The starting design is a 74-residue minibinder with three helices, modelled against a DNA gyrase inhibitor from Eubacteriales.

Target, possibly one domain of the protein: MVEESSFSHGVTLDALDNAGKLITVENLDSFTVIYERKKGNYHQLPLEWCRFIEKYEHLATEETLYMECTIDDPTITDEDHCMYDLCQTVSSEQLVLKKNEHILLQNFQGGKYAAYHFKGFSQFLFMVYQEIFCRWFSKTGNQLDERRPIFDIYRLVGEDGYMEIDICFPLK

Starting binder: MIFFSNFEMSEDEEELYDLFMEQIREIAEVDDPEEAYEKLKELFQEIQKVSPELYNLFMIYFKFAFRRLYRHFN

Structure prediction before any mutation:
Amino acid sequence: MVEESSFSHGVTLDALDNAGKLITVENLDSFTVIYERKKGNYHQLPLEWCRFIEKYEHLATEETLYMECTIDDPTITDEDHCMYDLCQTVSSEQLVLKKNEHILLQNFQGGKYAAYHFKGFSQFLFMVYQEIFCRWFSKTGNQLDERRPIFDIYRLVGEDGYMEIDICFPLK
Amino acid sequence: MIFFSNFEMSEDEEELYDLFMEQIREIAEVDDPEEAYEKLKELFQEIQKVSPELYNLFMIYFKFAFRRLYRHFN
Repeated sequence: MVEESSFSHGVTLDALDNAGKLITVENLDSFTVIYERKKGNYHQLPLEWCRFIEKYEHLATEETLYMECTIDDPTITDEDHCMYDLCQTVSSEQLVLKKNEHILLQNFQGGKYAAYHFKGFSQFLFMVYQEIFCRWFSKTGNQLDERRPIFDIYRLVGEDGYMEIDICFPLK
Repeated sequence: MIFFSNFEMSEDEEELYDLFMEQIREIAEVDDPEEAYEKLKELFQEIQKVSPELYNLFMIYFKFAFRRLYRHFN
């Protein structure tokens, strides 16, 4: 019986074929983001992202990265009370030009992270999370820093579920 | 996950969402991590078969589910 998930070319996208090689350990520099903290059911994320992007589109450039930090576990916290941050990176030059707007900013603290560099369709994210949490930590001896959140950097979101994201998880 | 333009659940899809969410909560109570993993895999496949758009809404929940399993595998 084939050990691979029964039909390997259906699950052998770049992210799956070399899963461990797609994870890099990085020291991220601190940076500043525009952010909005939301409370509510995560199924509203698509609509809240649409609103966020439209609201701050005038500050976006081709270098802008969007970040999502989901804070609360919906199996523990009531879904209507789950909190998450929507973020957009900014440069110091942009901040000077727009300082008369009521924009919330936070400094994202850098530090030691691992990043899974995913490019593919969203249905394969299940196997990516399996690789991260069930295999990579054990294989490498790294430890998750459970005091800091996991966050995603969205580099591209295409149609039909294609995306390019960095899944960032903090290390001790 | 990030924006999927103009997705709006029908009343039937909202009922399916609630049923799938209840299954996720039940899986969180499973003591055996290998059993929990197999149940997550079956649920993922069922959601994807029923509605790819609903599937995308559950990716955050799968992230948290695997984070909970981290302690059992490490």

The binder's third helix makes most of the contacts, running past the target's Tyr42, its loop around Asp73 and its helix from Ser122 to Phe137. The second helix also meets that target helix, while the first reaches the target's Glu79. All structures and binding outcomes here are computed predictions, not measurements. Each design makes swaps in the baseline, the best binder so far.

What happens on changing phenylalanine 73 to alanine, in the third helix?

Result: The swap is predicted to stabilize the complex and enters the baseline. The ring touched the target's Cys134, whereas alanine has no lasting partner. Elsewhere, binder Arg67 gains a salt bridge to target Glu146, which may outweigh the loss.

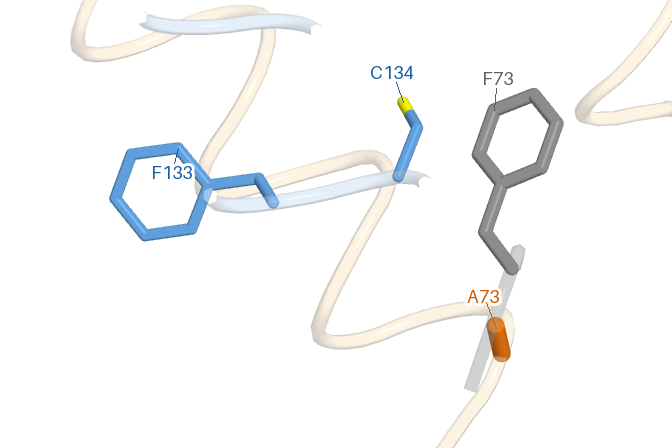
Phenylalanine 73 to alanine near target Phe133 and Cys134, with the old side chain gray, the new one orange and target residues blue. Dashes in these pictures mark polar contacts in a single prediction; the text counts only contacts that most of the models share.

How about methionine 59 to isoleucine, in the same helix?

Result: This is computed to be favorable and is kept. Isoleucine retains methionine's contact with target Leu125 and adds Ser122. A stiffer, branched side chain may fit this spot more snugly.

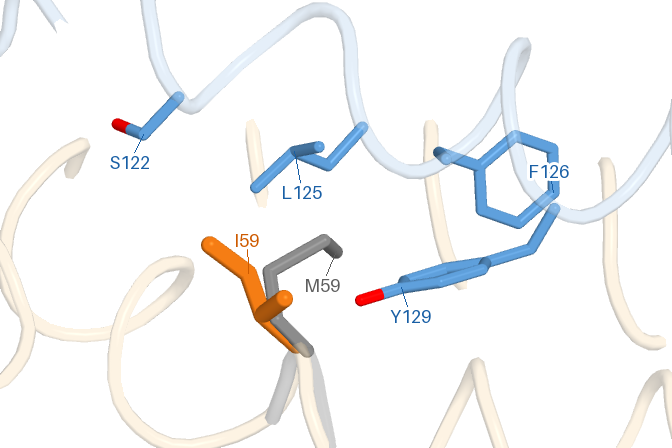
Methionine 59 to isoleucine beside target Ser122 and Leu125.

What follows from arginine 71 to tyrosine, late in the third helix?

Result: It is expected to reduce affinity sharply, so the baseline stands. The salt bridge to target Glu146 disappears and the binder sits differently, with tyrosine hydrogen-bonding to target Trp49, Glu68 and Tyr154. The charge pair may help hold the original arrangement.

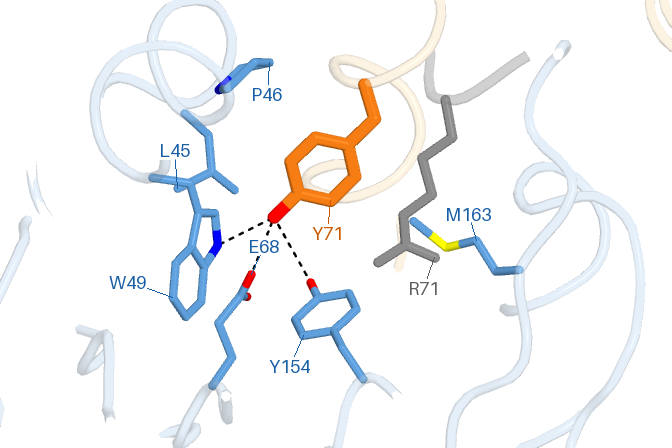
Arginine 71 to tyrosine near target Trp49, Glu68 and Tyr154, with the old binder overlaid on the new pose.

What does asparagine 6 to valine do in the opening loop?

Result: It is predicted to be harmless but no help, and is not kept. Valine rests against target Leu47, which asparagine only grazed, yet this nonpolar contact seems to add little.

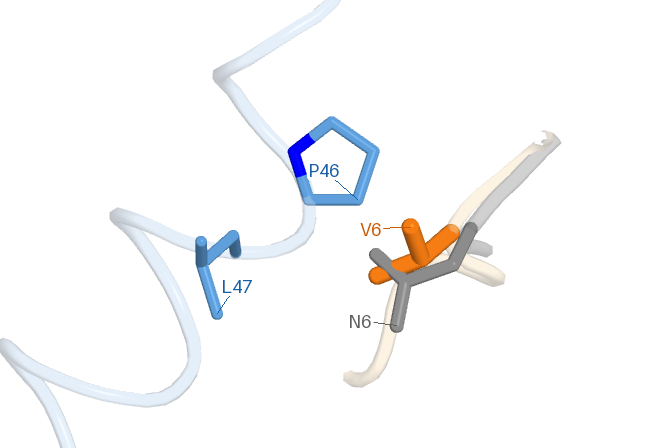
Asparagine 6 to valine beside target Pro46 and Leu47.

How does phenylalanine 4 to isoleucine fare together with lysine 63 to methionine?

Result: The pair is predicted to destabilize the complex greatly and is dropped. In the baseline, loop residue Phe4 touches target Trp49, Ile53 and Val157. Lys63, on the third helix, lies against target Tyr129, hydrogen-bonds to Thr70 and forms a salt bridge with Asp152. Methionine lacks that charge, but the new design cannot be placed reliably, and neither swap can be singled out.

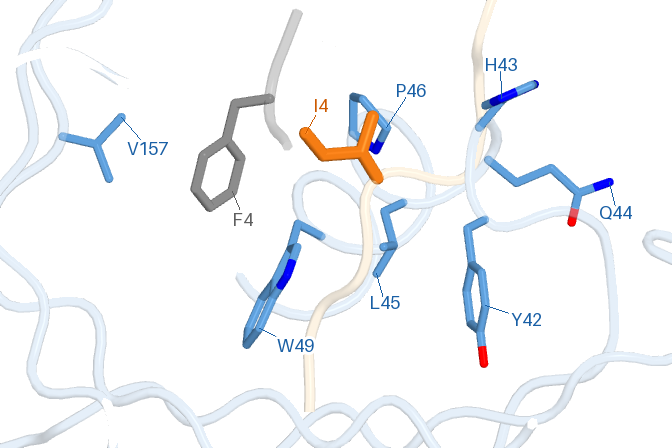
Phenylalanine 4 to isoleucine, overlaid on the earlier pose near target Trp49 and Val157.

What about methionine 1 to serine with phenylalanine 62 to tyrosine?

Result: This design is computed to be strongly unfavorable and is set aside. At the chain's tip, methionine met target Tyr154 and Met163, while serine only brushes Val157 and Gly158. On the third helix, Tyr62 still meets target Phe126, but binder Leu40 no longer does. Either swap could be responsible.

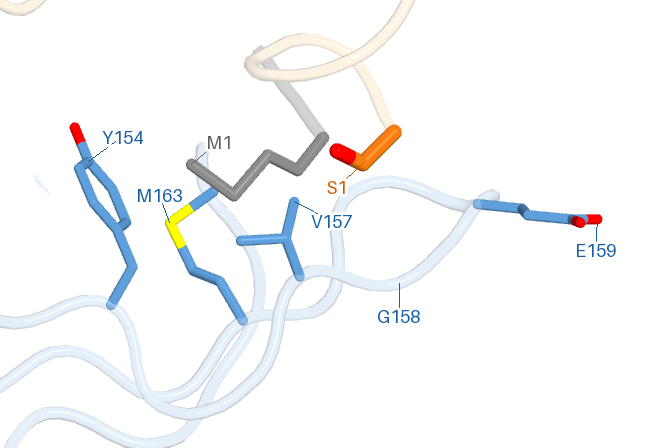
Methionine 1 to serine near target Tyr154, Val157, Gly158 and Met163.

What comes of phenylalanine 4 to tryptophan?

Result: Predicted affinity is about unchanged, and the baseline stays. The larger ring leaves target Trp49, Ile53 and Val157 for Gly158, suggesting that this loop has more than one acceptable resting place.

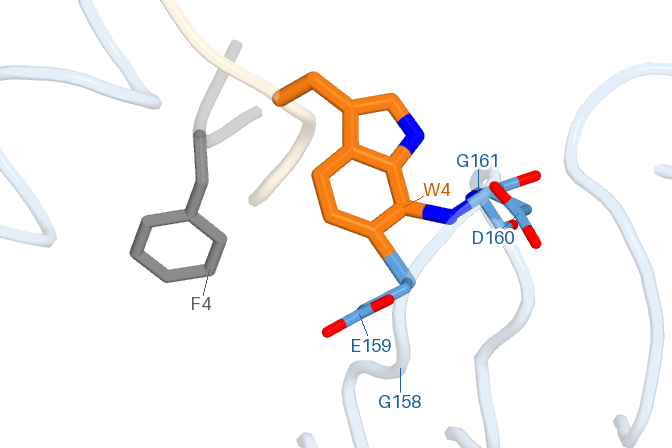
Phenylalanine 4 to tryptophan near target Gly158, with the old binder overlaid on the new pose.

And asparagine 56 to aspartate, early in the third helix?

Result: The swap is predicted to be very harmful and is rejected. Asparagine hydrogen-bonded to target Ser122, and with aspartate no dependable placement emerges. The two are similar in shape, so the added negative charge or the lost hydrogen-bond donor is the likely cause.

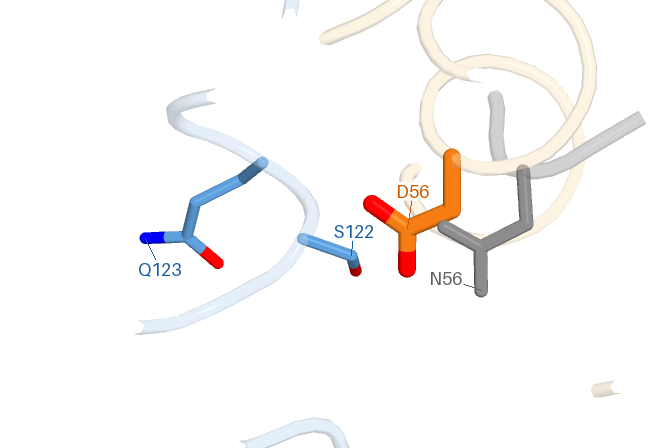
Asparagine 56 to aspartate, overlaid on the earlier pose beside target Ser122 and Gln123.

What is the effect of lysine 63 to phenylalanine?

Result: It is expected to reduce affinity greatly and is discarded. The binder's position becomes uncertain, as it did in the design containing methionine here. Neither replacement can supply lysine's bonds to target Thr70 and Asp152, which suggests that this site needs a charged, hydrogen-bonding tip.

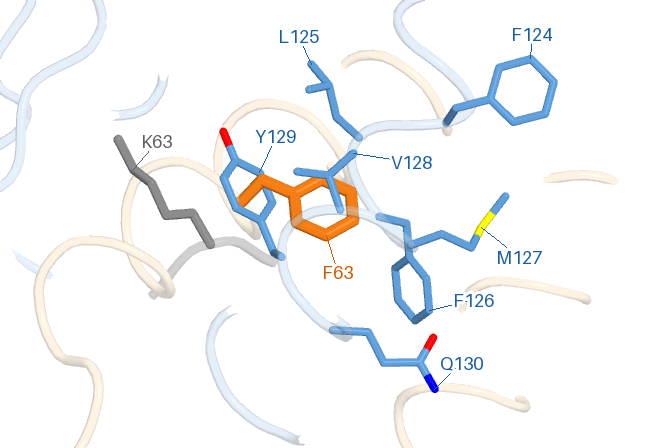
Lysine 63 to phenylalanine, overlaid on the earlier pose near target Leu125, Phe126 and Tyr129.

How does the complex respond to methionine 1 to leucine with phenylalanine 64 to valine?

Result: The pair is predicted to destabilize it severely and is not adopted. Leu1 keeps contact with target Tyr154 and reaches Tyr42 and Leu125. On the third helix, Phe64 covered target Tyr42 and Thr70 through Pro74, whereas valine only skims Thr70 and Asp72. That lost coverage is a plausible cause, though the swaps are not tested separately.

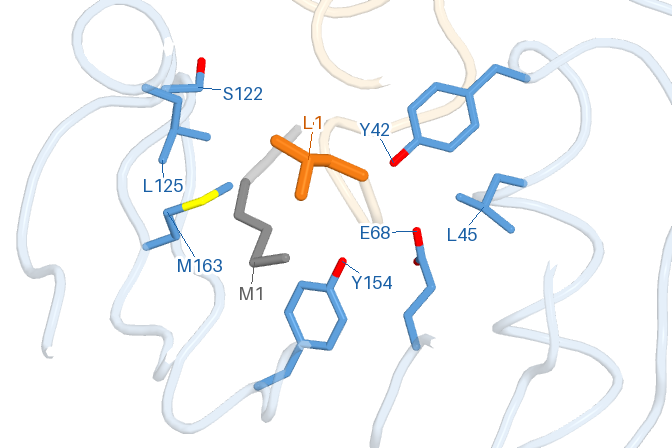
Methionine 1 to leucine near target Tyr42, Leu125 and Tyr154, with the old binder overlaid on the new pose.

What about tyrosine 55 to tryptophan with phenylalanine 66 to tyrosine, both in the third helix?

Result: Together they are computed to be highly unfavorable, so neither is kept. Trp55 touches target Gln123 and Phe126 but loses tyrosine's hydrogen bonds to the backbone of Ser122 and Gln123. Tyr66 keeps the old ring's contacts except target Phe126. Either loss may matter.

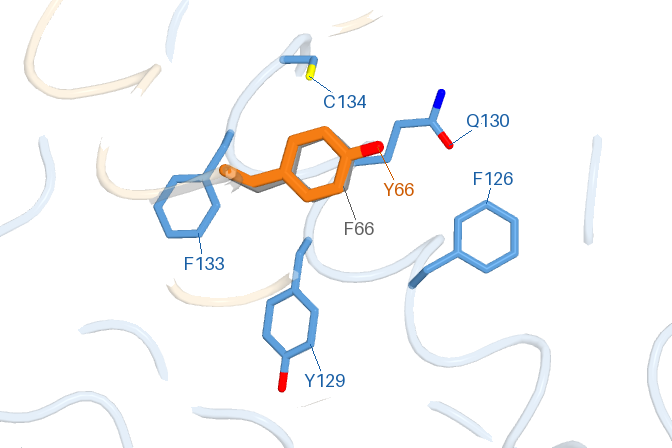
Phenylalanine 66 to tyrosine among target Phe126, Tyr129, Gln130, Phe133 and Cys134.

What does phenylalanine 44 to tyrosine do in the second helix?

Result: It is expected to enhance affinity and joins the baseline. The ring still lies against target Phe126 and Met127, and a new hydrogen bond to the backbone of Gln123, presumably through the added hydroxyl, may explain the gain.

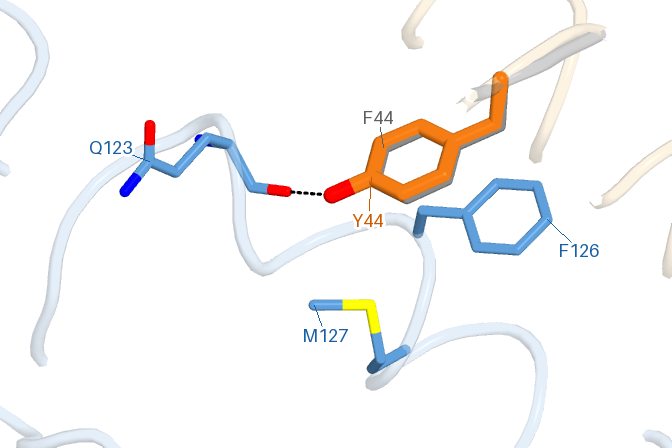
Phenylalanine 44 to tyrosine beside target Gln123, Phe126 and Met127.

How does methionine 21 to histidine fare with lysine 41 to phenylalanine?

Result: The pair is predicted to be helpful, and both are carried forward. On the first helix, histidine hydrogen-bonds to target Glu79, which methionine hardly reached. On the second, phenylalanine nestles against target His9, Phe126 and Met127, where lysine only grazed Phe126. Binder Tyr44 loses its new hydrogen bond. Both swaps suit their surroundings, and the credit cannot be divided.

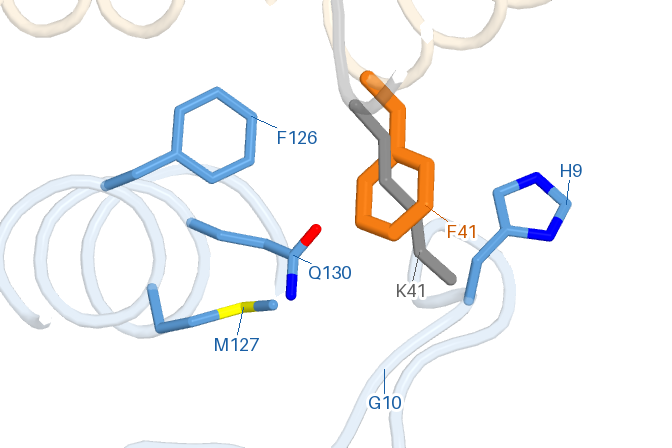
Lysine 41 to phenylalanine beside target His9, Phe126 and Met127.

What follows from phenylalanine 3 to asparagine with proline 52 to leucine?

Result: The design is computed to be neutral and is not retained. In the opening loop, position 3 trades target Pro46 for Glu159 and a backbone hydrogen bond with Val157. On the third helix, leucine reaches target Gln123, where proline had no regular partner. Gains and losses may cancel.

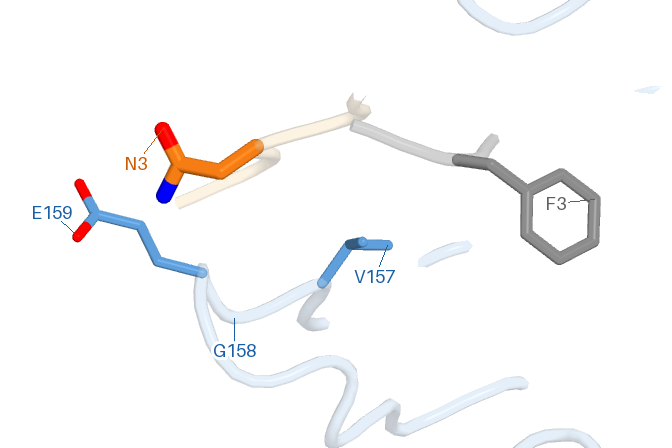
Phenylalanine 3 to asparagine near target Val157 and Glu159, with the old binder overlaid on the new pose.

And leucine 40 to alanine, in the second helix?

Result: It is predicted to be harmful, so leucine stays. Alanine still touches target Phe126, but binder Tyr37 loses its hydrogen bond and contact with target Gln130. Leucine's bulk may support the surrounding fit.

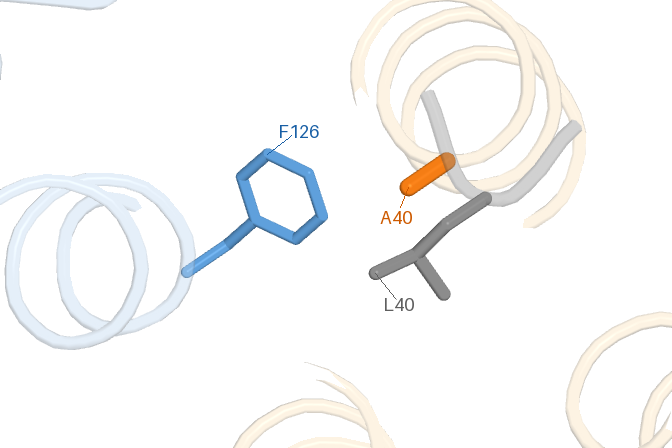
Leucine 40 to alanine beside target Phe126.

What happens with phenylalanine 66 to leucine?

Result: The swap is predicted to be harmless, without a gain, and the baseline remains. Leucine gives up target Cys134 but keeps Phe126, Tyr129, Gln130 and Phe133, so an aromatic ring appears optional here.

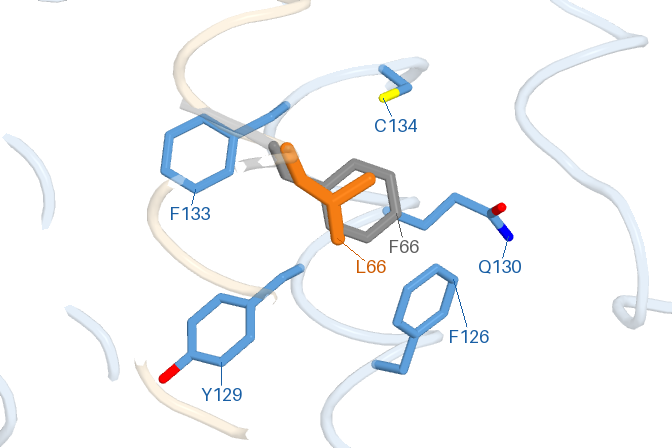
Phenylalanine 66 to leucine among target Phe126, Tyr129, Gln130, Phe133 and Cys134.

The best design overall carries His21, Phe41, Tyr44, Ile59 and Ala73. It is predicted to bind far better than the start, with a confidently modelled interface.

Final binder: MIFFSNFEMSEDEEELYDLFHEQIREIAEVDDPEEAYEKLFELYQEIQKVSPELYNLFIIYFKFAFRRLYRHAN

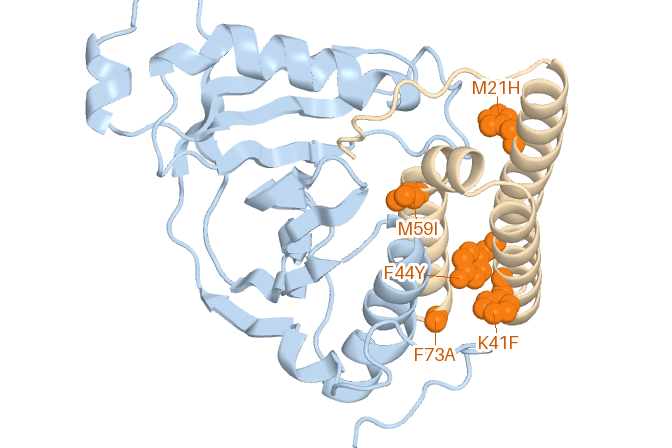
The final complex, with the target pale blue, the binder pale orange and side chains that differ from the start as orange spheres.

The predictions favor substantial hydrophobic side chains along the target's helix from Leu125 to Phe133: leucine at binder position 40, isoleucine at 59, and phenylalanine or leucine at 66, with tyrosine at 44 and a small residue at 73. They also favor specific polar partners, with binder Asn56 at target Ser122, Lys63 at Thr70 and Asp152, and Arg71 at Glu146. His21, Phe41, Tyr55 and Phe64 look worth keeping, though that evidence comes from paired swaps.

The changes to avoid, on these predictions, are replacing the positive charge at 63 or 71 with a ring, putting aspartate at 56 and trimming Leu40 to alanine. Binder loop positions 3, 4 and 6 appear to tolerate some variation, but new contacts there bring no computed benefit.